Q: The target is a Tctex-1 family protein from Parabasalia: MSAPKFETDAVRSITDQSIQSTLNNQVYDHSAVNKWSSEILEMTLRTLCERFPAYKFVSQCLILQKAGGGLHVSSSCYWDSNSDGMVTVRWENESMHCIVSIYGLAVQ

The starting nanobody, numbered sequentially along its chain, is: QVQLVQSGGGLVQAGGSLRLSCAASVRTFSEHLMGWYRQAPGKQRELVADINLRGMKHYADSGKGRFTISRDNAKNTVYLQMNRLKPEDTAVYYCHAIGFSEVFSFAWGQGTQVTVSS

A model of the two together, with the target as the first chain:
């Protein structure tokens, strides 16, 4: 039995599901973004923790109004590159971008 | 409450193919994360494949390259095409749905036996 593998495609698909379920048909609304980001992360993390019990997850969600400005996001991790991993999921509609980063750390 | 009705299992010789179907009885089917799990005797239930609402797919290593998940939202149905079946694929296969709308929810199909003879 080997160490668990970070399933990038599964994490990406689950995260994309959560973003779409929350933001589809929404227009950027500054008063709503806190609720939206909380819902996205809650649904994502609940599903991930159920599917991958050998992992602890850290997440963040950025919601940016489309107003022409640039955004650069980066991260760095000092961890076990054989079992730990991360994915960044980018989503957009006509009024906004959503960027969710998920970090999974194998714990055994 | 989502109701999931499965069909398409059975007995097949090794190397053969089967297509499993799972029909949902909800109008919000297109908004669900759909998947297939399986459970062999004496083993834990394991994920085989899933497909999100936008068609993004994930496959477990055991069926990667041999199995294909798809969905038809007009028919409220998810499919698992299983090719080049092996005796190790013998299990009860379960359809699974996760609802992400106002109420975060899970639903399971009744199970379909797949038996692969050598």
């Amino acid at each position: 039995m080997s160490a668990p593998k970070f399933e990038t495609d599964a994490v990406r698909s689950i995260t994309d599901q959560s973003i779409q379920s929350t933001l589809n048909n929404q227009v950027y609304d500054h008063s709503a973004v806190n609720k939206w980001s909380s819902e996205i992360l809650e649904m994502t993390l609940r599903t991930l923790c159920e599917r991958f019990p050998a992992y602890k997850f850290v997440s963040q969600c950025l919601i940016l109004q489309k107003a022409g400005g640039g955004l650069h996001v980066s991260s760095s991790c000092y961890w076990d590159s054989n079992s730990d991993g991360m994915v960044t999921v980018r989503w957009e509609n006509e009024s906004m971008h959503c960027i969710v980063s998920i970090y999974g750390l194998a714990v055994q | 409450q989502v109701q999931l009705v499965q069909s398409g299992g059975g007995l097949v010789q090794a190397g053969g193919s089967l297509r499993l179907s799972c029909a949902a009885s909800v109008r919000t089917f297109s908004e669900h994360l759909m998947g297939w799990y399986r459970q062999a005797p004496g083993k834990q239930r394991e994920l085989v494949a899933d497909i999100n609402l936008r068609g993004m797919k994930h496959y477990a290593d055991s069926g990667k390259g041999r199995f294909t998940i798809s969905r038809d939202n007009a028919k409220n149905t998810v499919y698992l095409q299983m090719n080049r079946l092996k005796p190790e694929d013998t299990a009860v296969y379960y359809c699974h749905a996760i609802g992400f709308s106002e109420v975060f929810s899970f639903a399971w199909g009744q199970g379909t036996q797949v038996t692969v003879s050598s």

A: All structures and outcomes here are computed predictions, untested by experiment.

Q: The first candidate combines N52S, M56I and F104Y. In CDR2, Asn52 hydrogen-bonds to the target's Ser13 backbone and Asp16, while Met56 lies against Arg12, Ser13 and Asp16. CDR3's Phe104 rests on Arg46. What happens?

A: The combination is predicted to diminish binding sharply. No reliable pose emerges, so no single mutation can be blamed, and the starting design remains the reference.

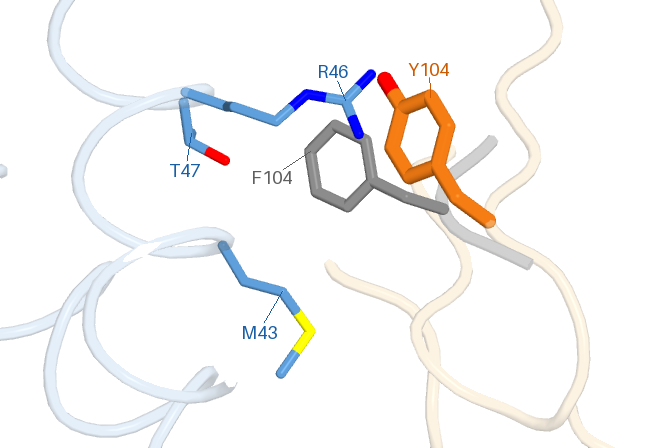
F104Y overlaid on the earlier pose near Met43, Arg46 and Thr47, with the old side chain gray, the new orange and target residues blue. These views use one predicted model apiece and draw its polar contacts as dashes; the description keeps to bonds found in a majority of the models.

Q: What about R54S? CDR2's Arg54 forms a salt bridge with the target's Asp16 and a hydrogen bond with Gln20.

A: This is expected to reduce affinity greatly, and the pose becomes uncertain. Serine probably lacks the reach and charge to replace those interactions.

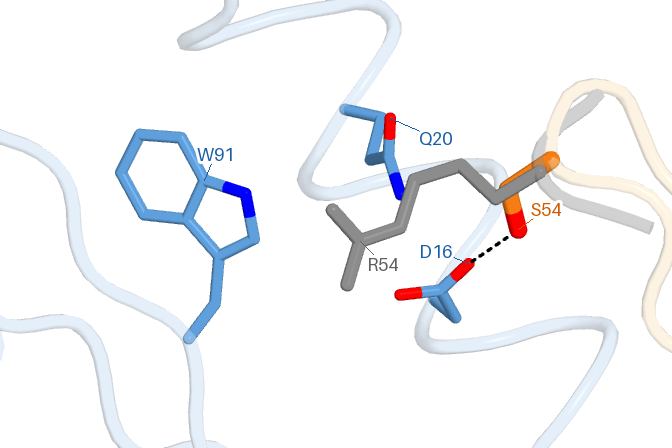
R54S beside the target's Asp16, Gln20 and Trp91.

Q: And N52T? Besides its hydrogen bonds, Asn52 leans on the target's Gln17.

A: It is predicted to diminish binding severely, leaving no dependable pose. Threonine's short, branched side chain presumably cannot bridge Ser13 and Asp16 as the amide does.

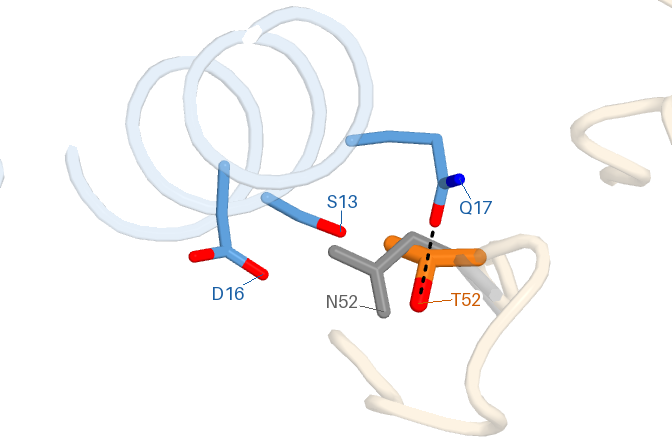
N52T with the target's Ser13, Asp16 and Gln17.

Q: H58Y changes a CDR2 histidine lying against the target's Glu7 and Ala10. How does it fare?

A: It is expected to enhance affinity and becomes the reference. Tyr58 keeps that packing, reaches Asp9 and hydrogen-bonds to Glu7. The longer, hydroxyl-tipped ring apparently outweighs the loss of Met56's backbone hydrogen bond to Ser13.

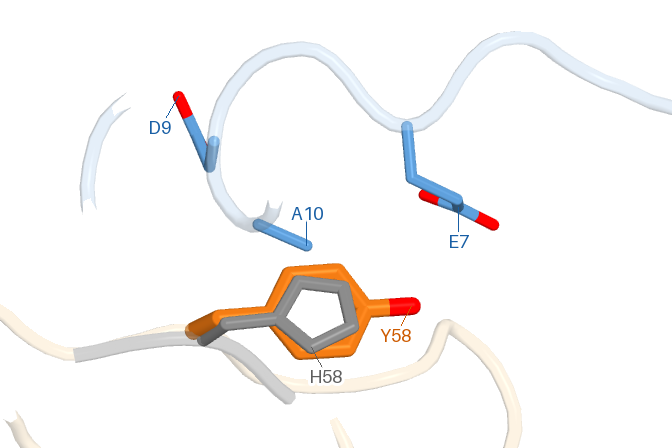
H58Y with the target's Glu7, Asp9 and Ala10.

Q: Does I98V matter? CDR3's Ile98 only grazes the target's Thr47 and Arg51.

A: Predicted binding is essentially unchanged, so Ile98 stays. Valine grazes the same residues, suggesting that the extra carbon contributes little.

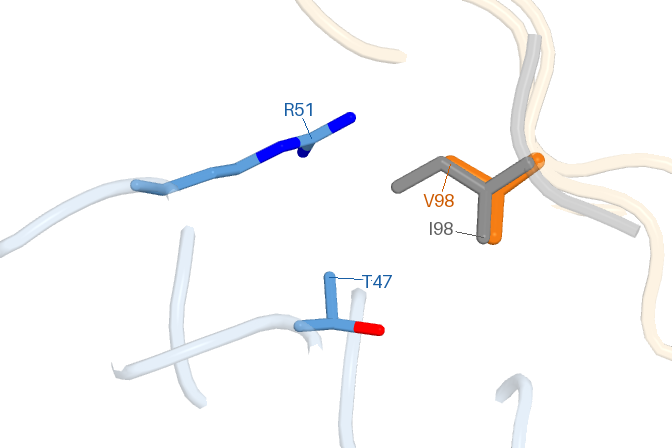
I98V near the target's Thr47 and Arg51.

Q: Next come R54Y, Y58H and F104D. Arg54 pairs with the target's Asp16, Tyr58 bonds to Glu7, and Phe104 now touches Met43 and Arg46.

A: Together they are expected to reduce affinity drastically, with no credible pose. His58 was tolerated earlier, so losing the salt bridge or Phe104's packing seems the likelier cause.

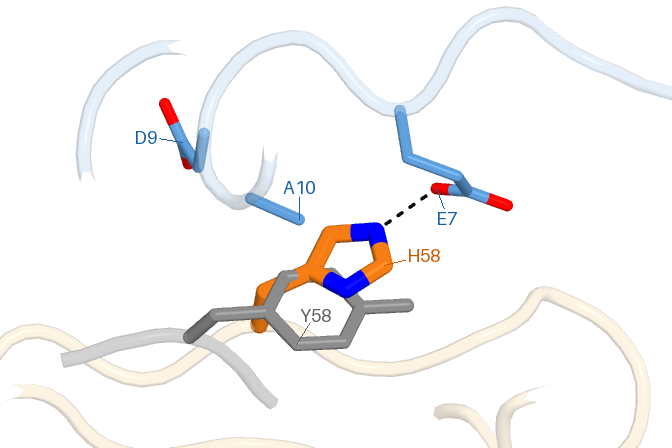
Y58H beside the target's Glu7, Asp9 and Ala10.

Q: What of H32L, R54A and Y58R? CDR1's His32 brushes the target's Gln17, while Arg54 and Tyr58 hold Asp16 and Glu7.

A: This candidate is predicted to diminish binding heavily. Its placement is unresolved, though removing Arg54 could be enough, judging by R54S.

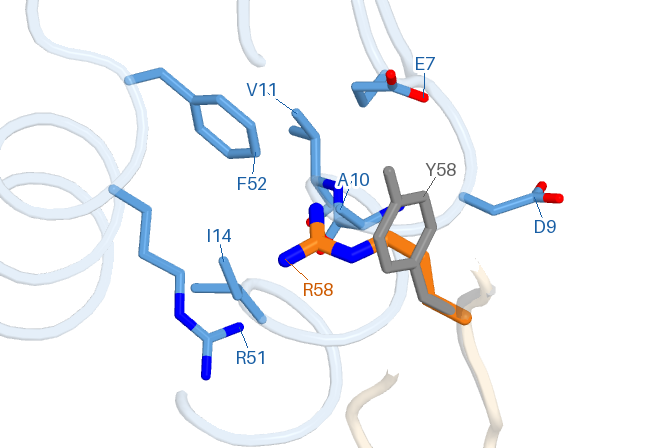
Y58R overlaid on the earlier pose near the target's Glu7, Asp9 and Ala10.

Q: And Y58R alone, replacing the ring that covers the target's Glu7, Asp9 and Ala10?

A: That too is expected to reduce affinity steeply, without a trustworthy pose. A positive charge looks suitable beside these acids, but the site seems to prefer a flat ring to a flexible chain.

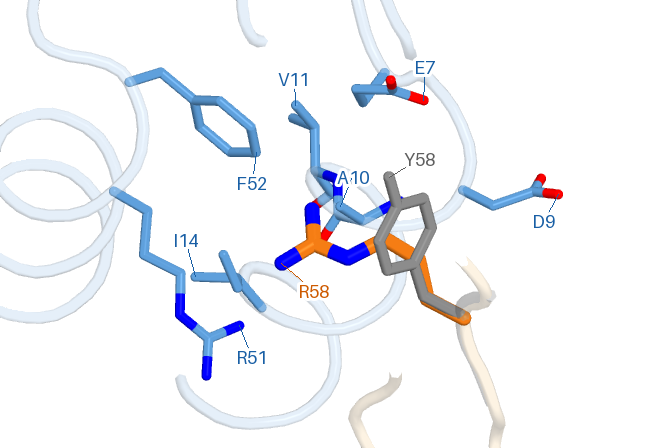
Y58R superimposed on the earlier pose, with the target's Glu7, Ala10 and Arg51.

Q: Consider L53G, V103S and F104H. CDR2's Leu53 touches the target's Gln17 and Gln20, CDR3's Val103 has no stable contact, and Phe104 lies on Met43 and Arg46.

A: The trio is predicted to boost binding and is carried forward. His104 hydrogen-bonds to Arg46 and Thr47, Gly53 retains a backbone bond to Gln17, and Ser103 still has no steady partner.

The binder's Ser30 replaces Glu31 in bonding to Gln17, and Leu33 loses its packing there. Met56 regains its Ser13 bond, and Phe100 reaches Ile14. A polar ring may suit position 104, but the credit cannot be divided.

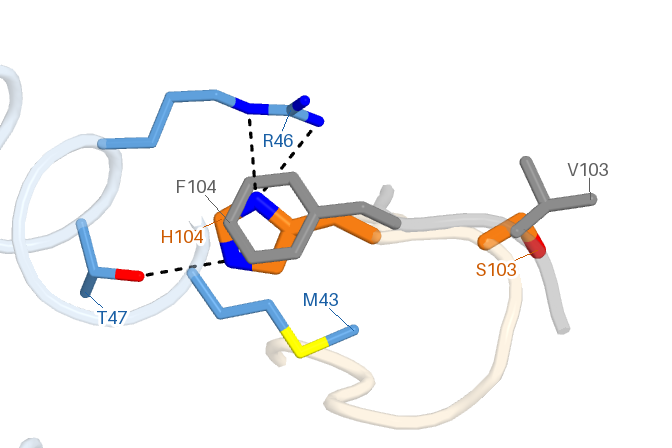
F104H and V103S with the target's Met43, Arg46 and Thr47.

Q: How about R54N, M56N and K57N in CDR2? Arg54 holds the target's Asp16 and Gln20, Met56 spans Arg12, Ser13 and Asp16, and Lys57 skims Asp9.

A: They are predicted to diminish binding substantially. Asn54 and Asn56 both hydrogen-bond to Asp16, and Asn57 still skims Asp9. These neutral bonds probably cannot repay the lost salt bridge, Gln20 contact and methionine packing.

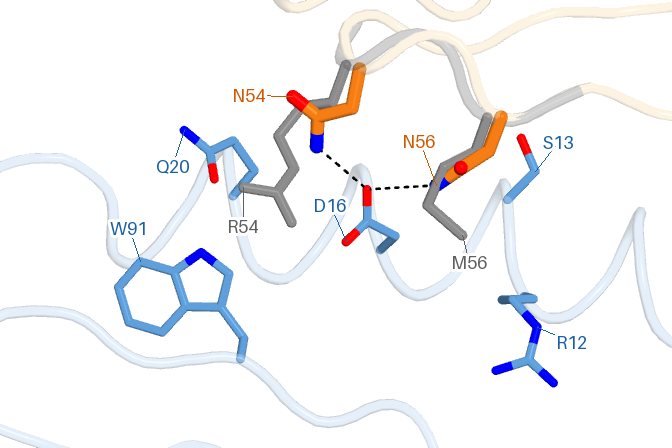
M56N and R54N near the target's Arg12, Ser13, Asp16 and Gln20.

Q: What do E31D, H32Y and F106D do? CDR1's Glu31 and His32 lightly touch the target's Gln17, Glu31 also brushes Ser21, and CDR3's Phe106 rests on Glu50.

A: They are expected to enhance affinity, giving a new reference. Asp31 hydrogen-bonds to Ser21, Tyr32 remains peripheral, and Asp106 has no lasting contact. The shorter acid may fit Ser21 better, although no candidate isolates it.

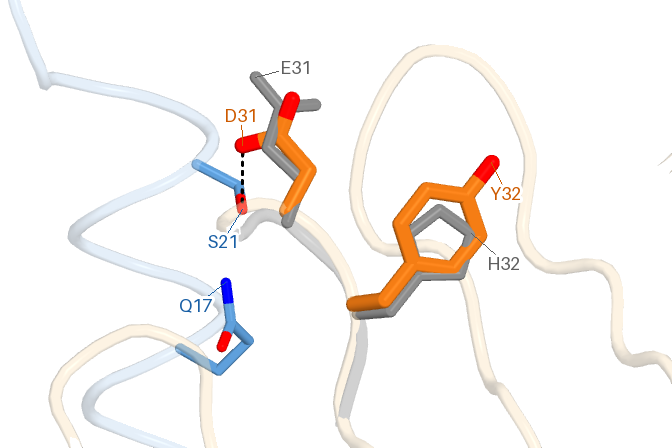
E31D and H32Y beside the target's Gln17 and Ser21.

Q: And M56L, where methionine covers the target's Arg12, Ser13 and Asp16?

A: Expected affinity holds about steady, and Met56 is kept. Leucine reproduces the packing and the backbone bond to Ser13, so a similarly sized hydrophobic chain seems sufficient.

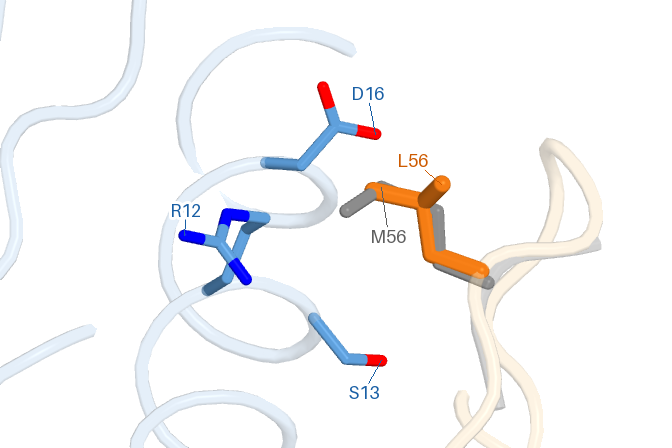
M56L against the target's Arg12, Ser13 and Asp16.

Q: Take Y32G, G53A and Y58W. Tyr32 grazes the target's Gln17, Gly53's backbone bonds to it, and Tyr58 bonds to Glu7.

A: This set is predicted to diminish binding. Each new residue keeps its predecessor's contacts, and Arg54 gains packing on Asp16, but Ser30 and Asp31 lose their bonds to the target's Gln17 and Ser21. Glycine at 32 may loosen CDR1, though the cause is not isolated.

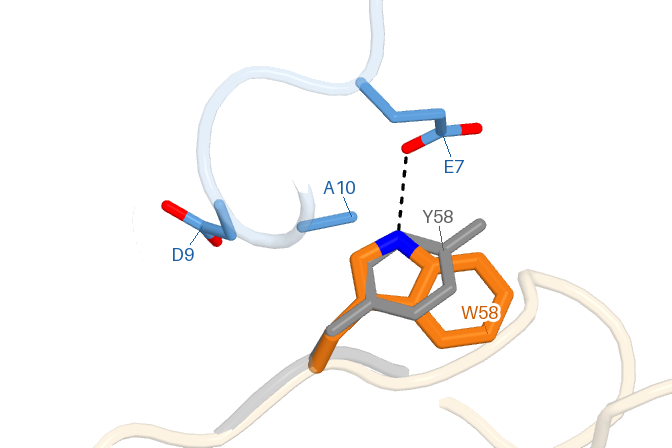
Y58W with the target's Glu7, Asp9 and Ala10.

Q: What about N52S by itself, at the asparagine linking the target's Ser13 and Asp16?

A: It is expected to reduce affinity. Ser52 still bonds to Asp16 but misses Ser13. Met56's bond to Ser13 and Arg54's to Gln20 also disappear, while Asp31 switches to backbone bonds with Gln17 and Ser21, and Leu33 settles on Gln17. The amide apparently organizes CDR2's hydrogen bonds.

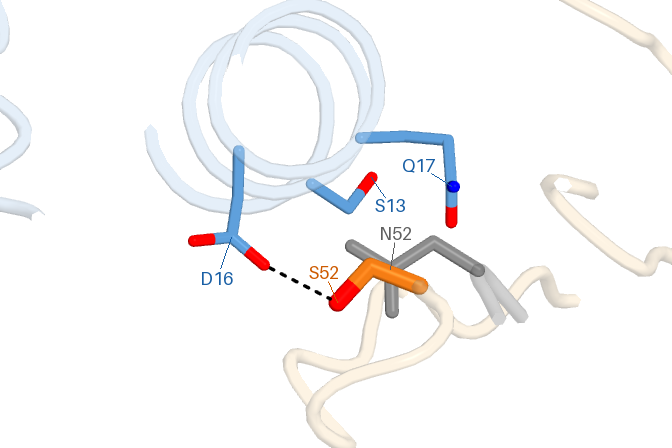
N52S with the target's Ser13, Asp16 and Gln17.

Q: How do L33Y, Y58K and I98Y fare? CDR1's Leu33 skims the target's Ser13, Ile14, Gln17 and Arg51, Tyr58 holds Glu7, and Ile98 brushes Thr47 and Arg51.

A: They are predicted to diminish binding strongly, and no convincing pose forms. Lys58 may share arginine's problem, or the new tyrosines may crowd the interface.

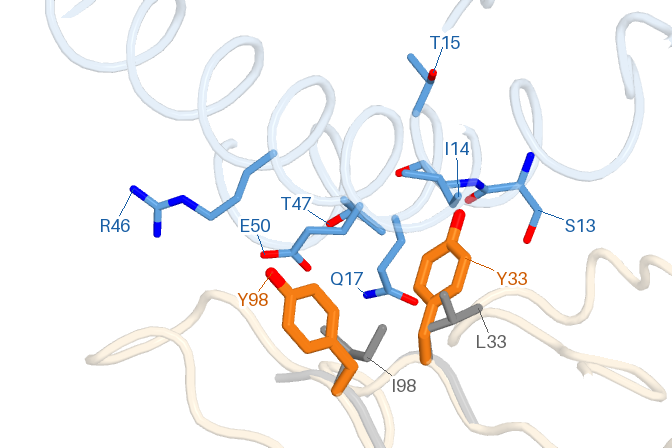
I98Y and L33Y overlaid on the earlier pose near the target's Ile14, Gln17 and Thr47.

Q: Now D31V, R54P and F100P. Asp31 bonds to the target's Ser21, Arg54 pairs with Asp16, and CDR3's Phe100 nestles among Ile14, Gln17, Ser18, Met43 and Thr47.

A: The changes are expected to reduce affinity markedly. With no reliable pose, the cause is uncertain, but each removes an interacting side chain, and prolines may distort the loops.

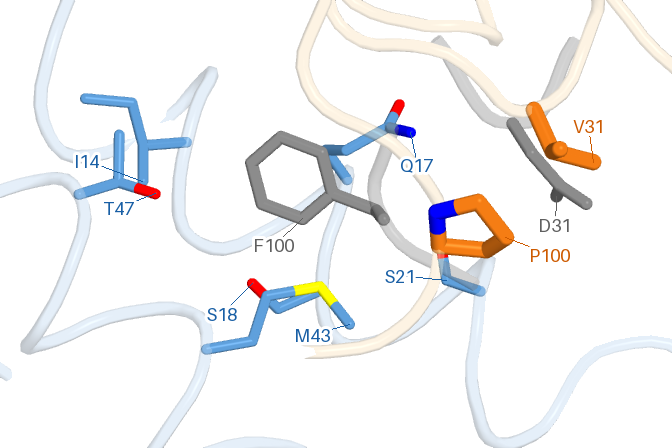
F100P and D31V near the target's Ile14, Ser21 and Met43.

Q: And Y32E, R54K and F100N? Tyr32 sits lightly by the target's Gln17, Arg54 engages Asp16 and Gln20, and Phe100 packs between helices.

A: These are predicted to diminish binding considerably, again leaving the pose undetermined. Lysine keeps the charge without arginine's hydrogen-bonding geometry, and asparagine lacks the ring. Either could matter.

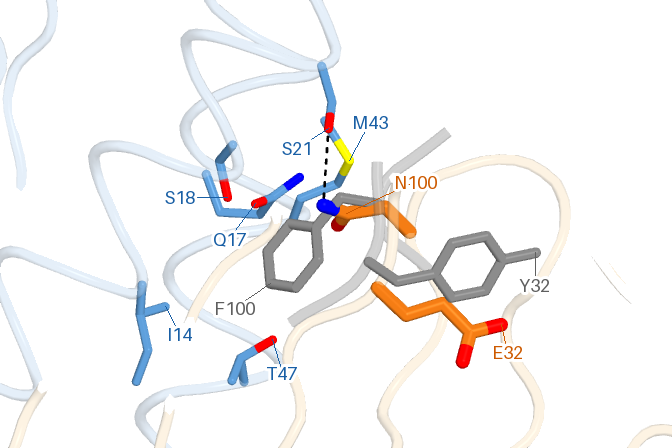
F100N and Y32E near the target's Ile14, Gln17 and Met43.

Q: What follows from S30K, L33F and I98D? CDR1's Ser30 makes a backbone bond to the target's Gln17, while Leu33 and Ile98 touch the target only lightly.

A: The candidate is expected to reduce affinity by a wide margin. The nanobody shifts, with Phe33 on Met43, Asp98 grazing Arg46 and Lys30 making no steady contact. The bonds from Asp31 to Ser21 and Arg54 to Gln20 vanish, as does Phe100's packing on Ser18. Added bulk or charge may dislodge the binder.

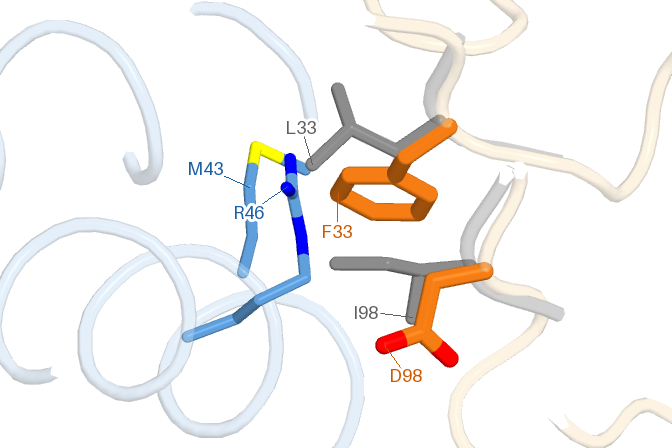
L33F and I98D near the target's Met43 and Arg46, with the old binder laid onto the new pose.

Q: Which design comes out best?

A: The reference carrying E31D, H32Y, L53G, H58Y, V103S, F104H and F106D is predicted to boost binding greatly over the start, with a confidently modelled interface: QVQLVQSGGGLVQAGGSLRLSCAASVRTFSDYLMGWYRQAPGKQRELVADINGRGMKYYADSGKGRFTISRDNAKNTVYLQMNRLKPEDTAVYYCHAIGFSESHSDAWGQGTQVTVSS

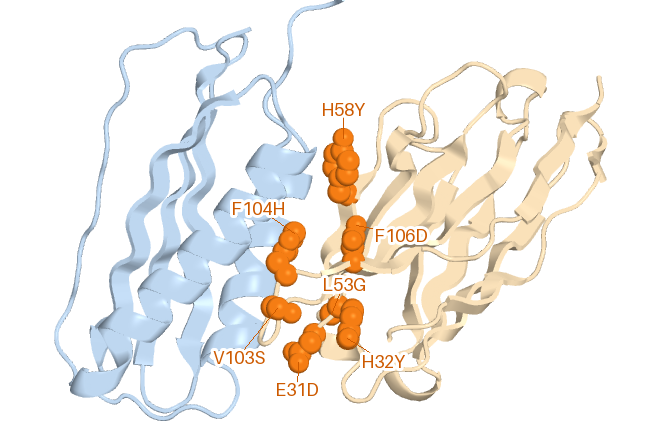
The final complex, with the target pale blue, the binder pale orange and changed side chains as orange spheres.

Q: What does this target want from a binder?

A: The predictions favor a CDR2 with Asn52 bridging the target's Ser13 and Asp16, Arg54 engaging Asp16 and Gln20, methionine or leucine at 56, and tyrosine at 58 bonding to Glu7.

They also support Phe100 between the helices, His104 by the target's Thr47, Asp31 by Ser21 and a small residue at 53, though these were changed only in groups. The framework's Asp50 and Asp61 form modelled salt bridges with the target's Arg51 and Lys5, but were never varied.

The predictions argue against replacing Asn52 or Arg54, against long positive side chains at 58 and, less certainly, against large rings at 33 and 98 or proline in the contact loops.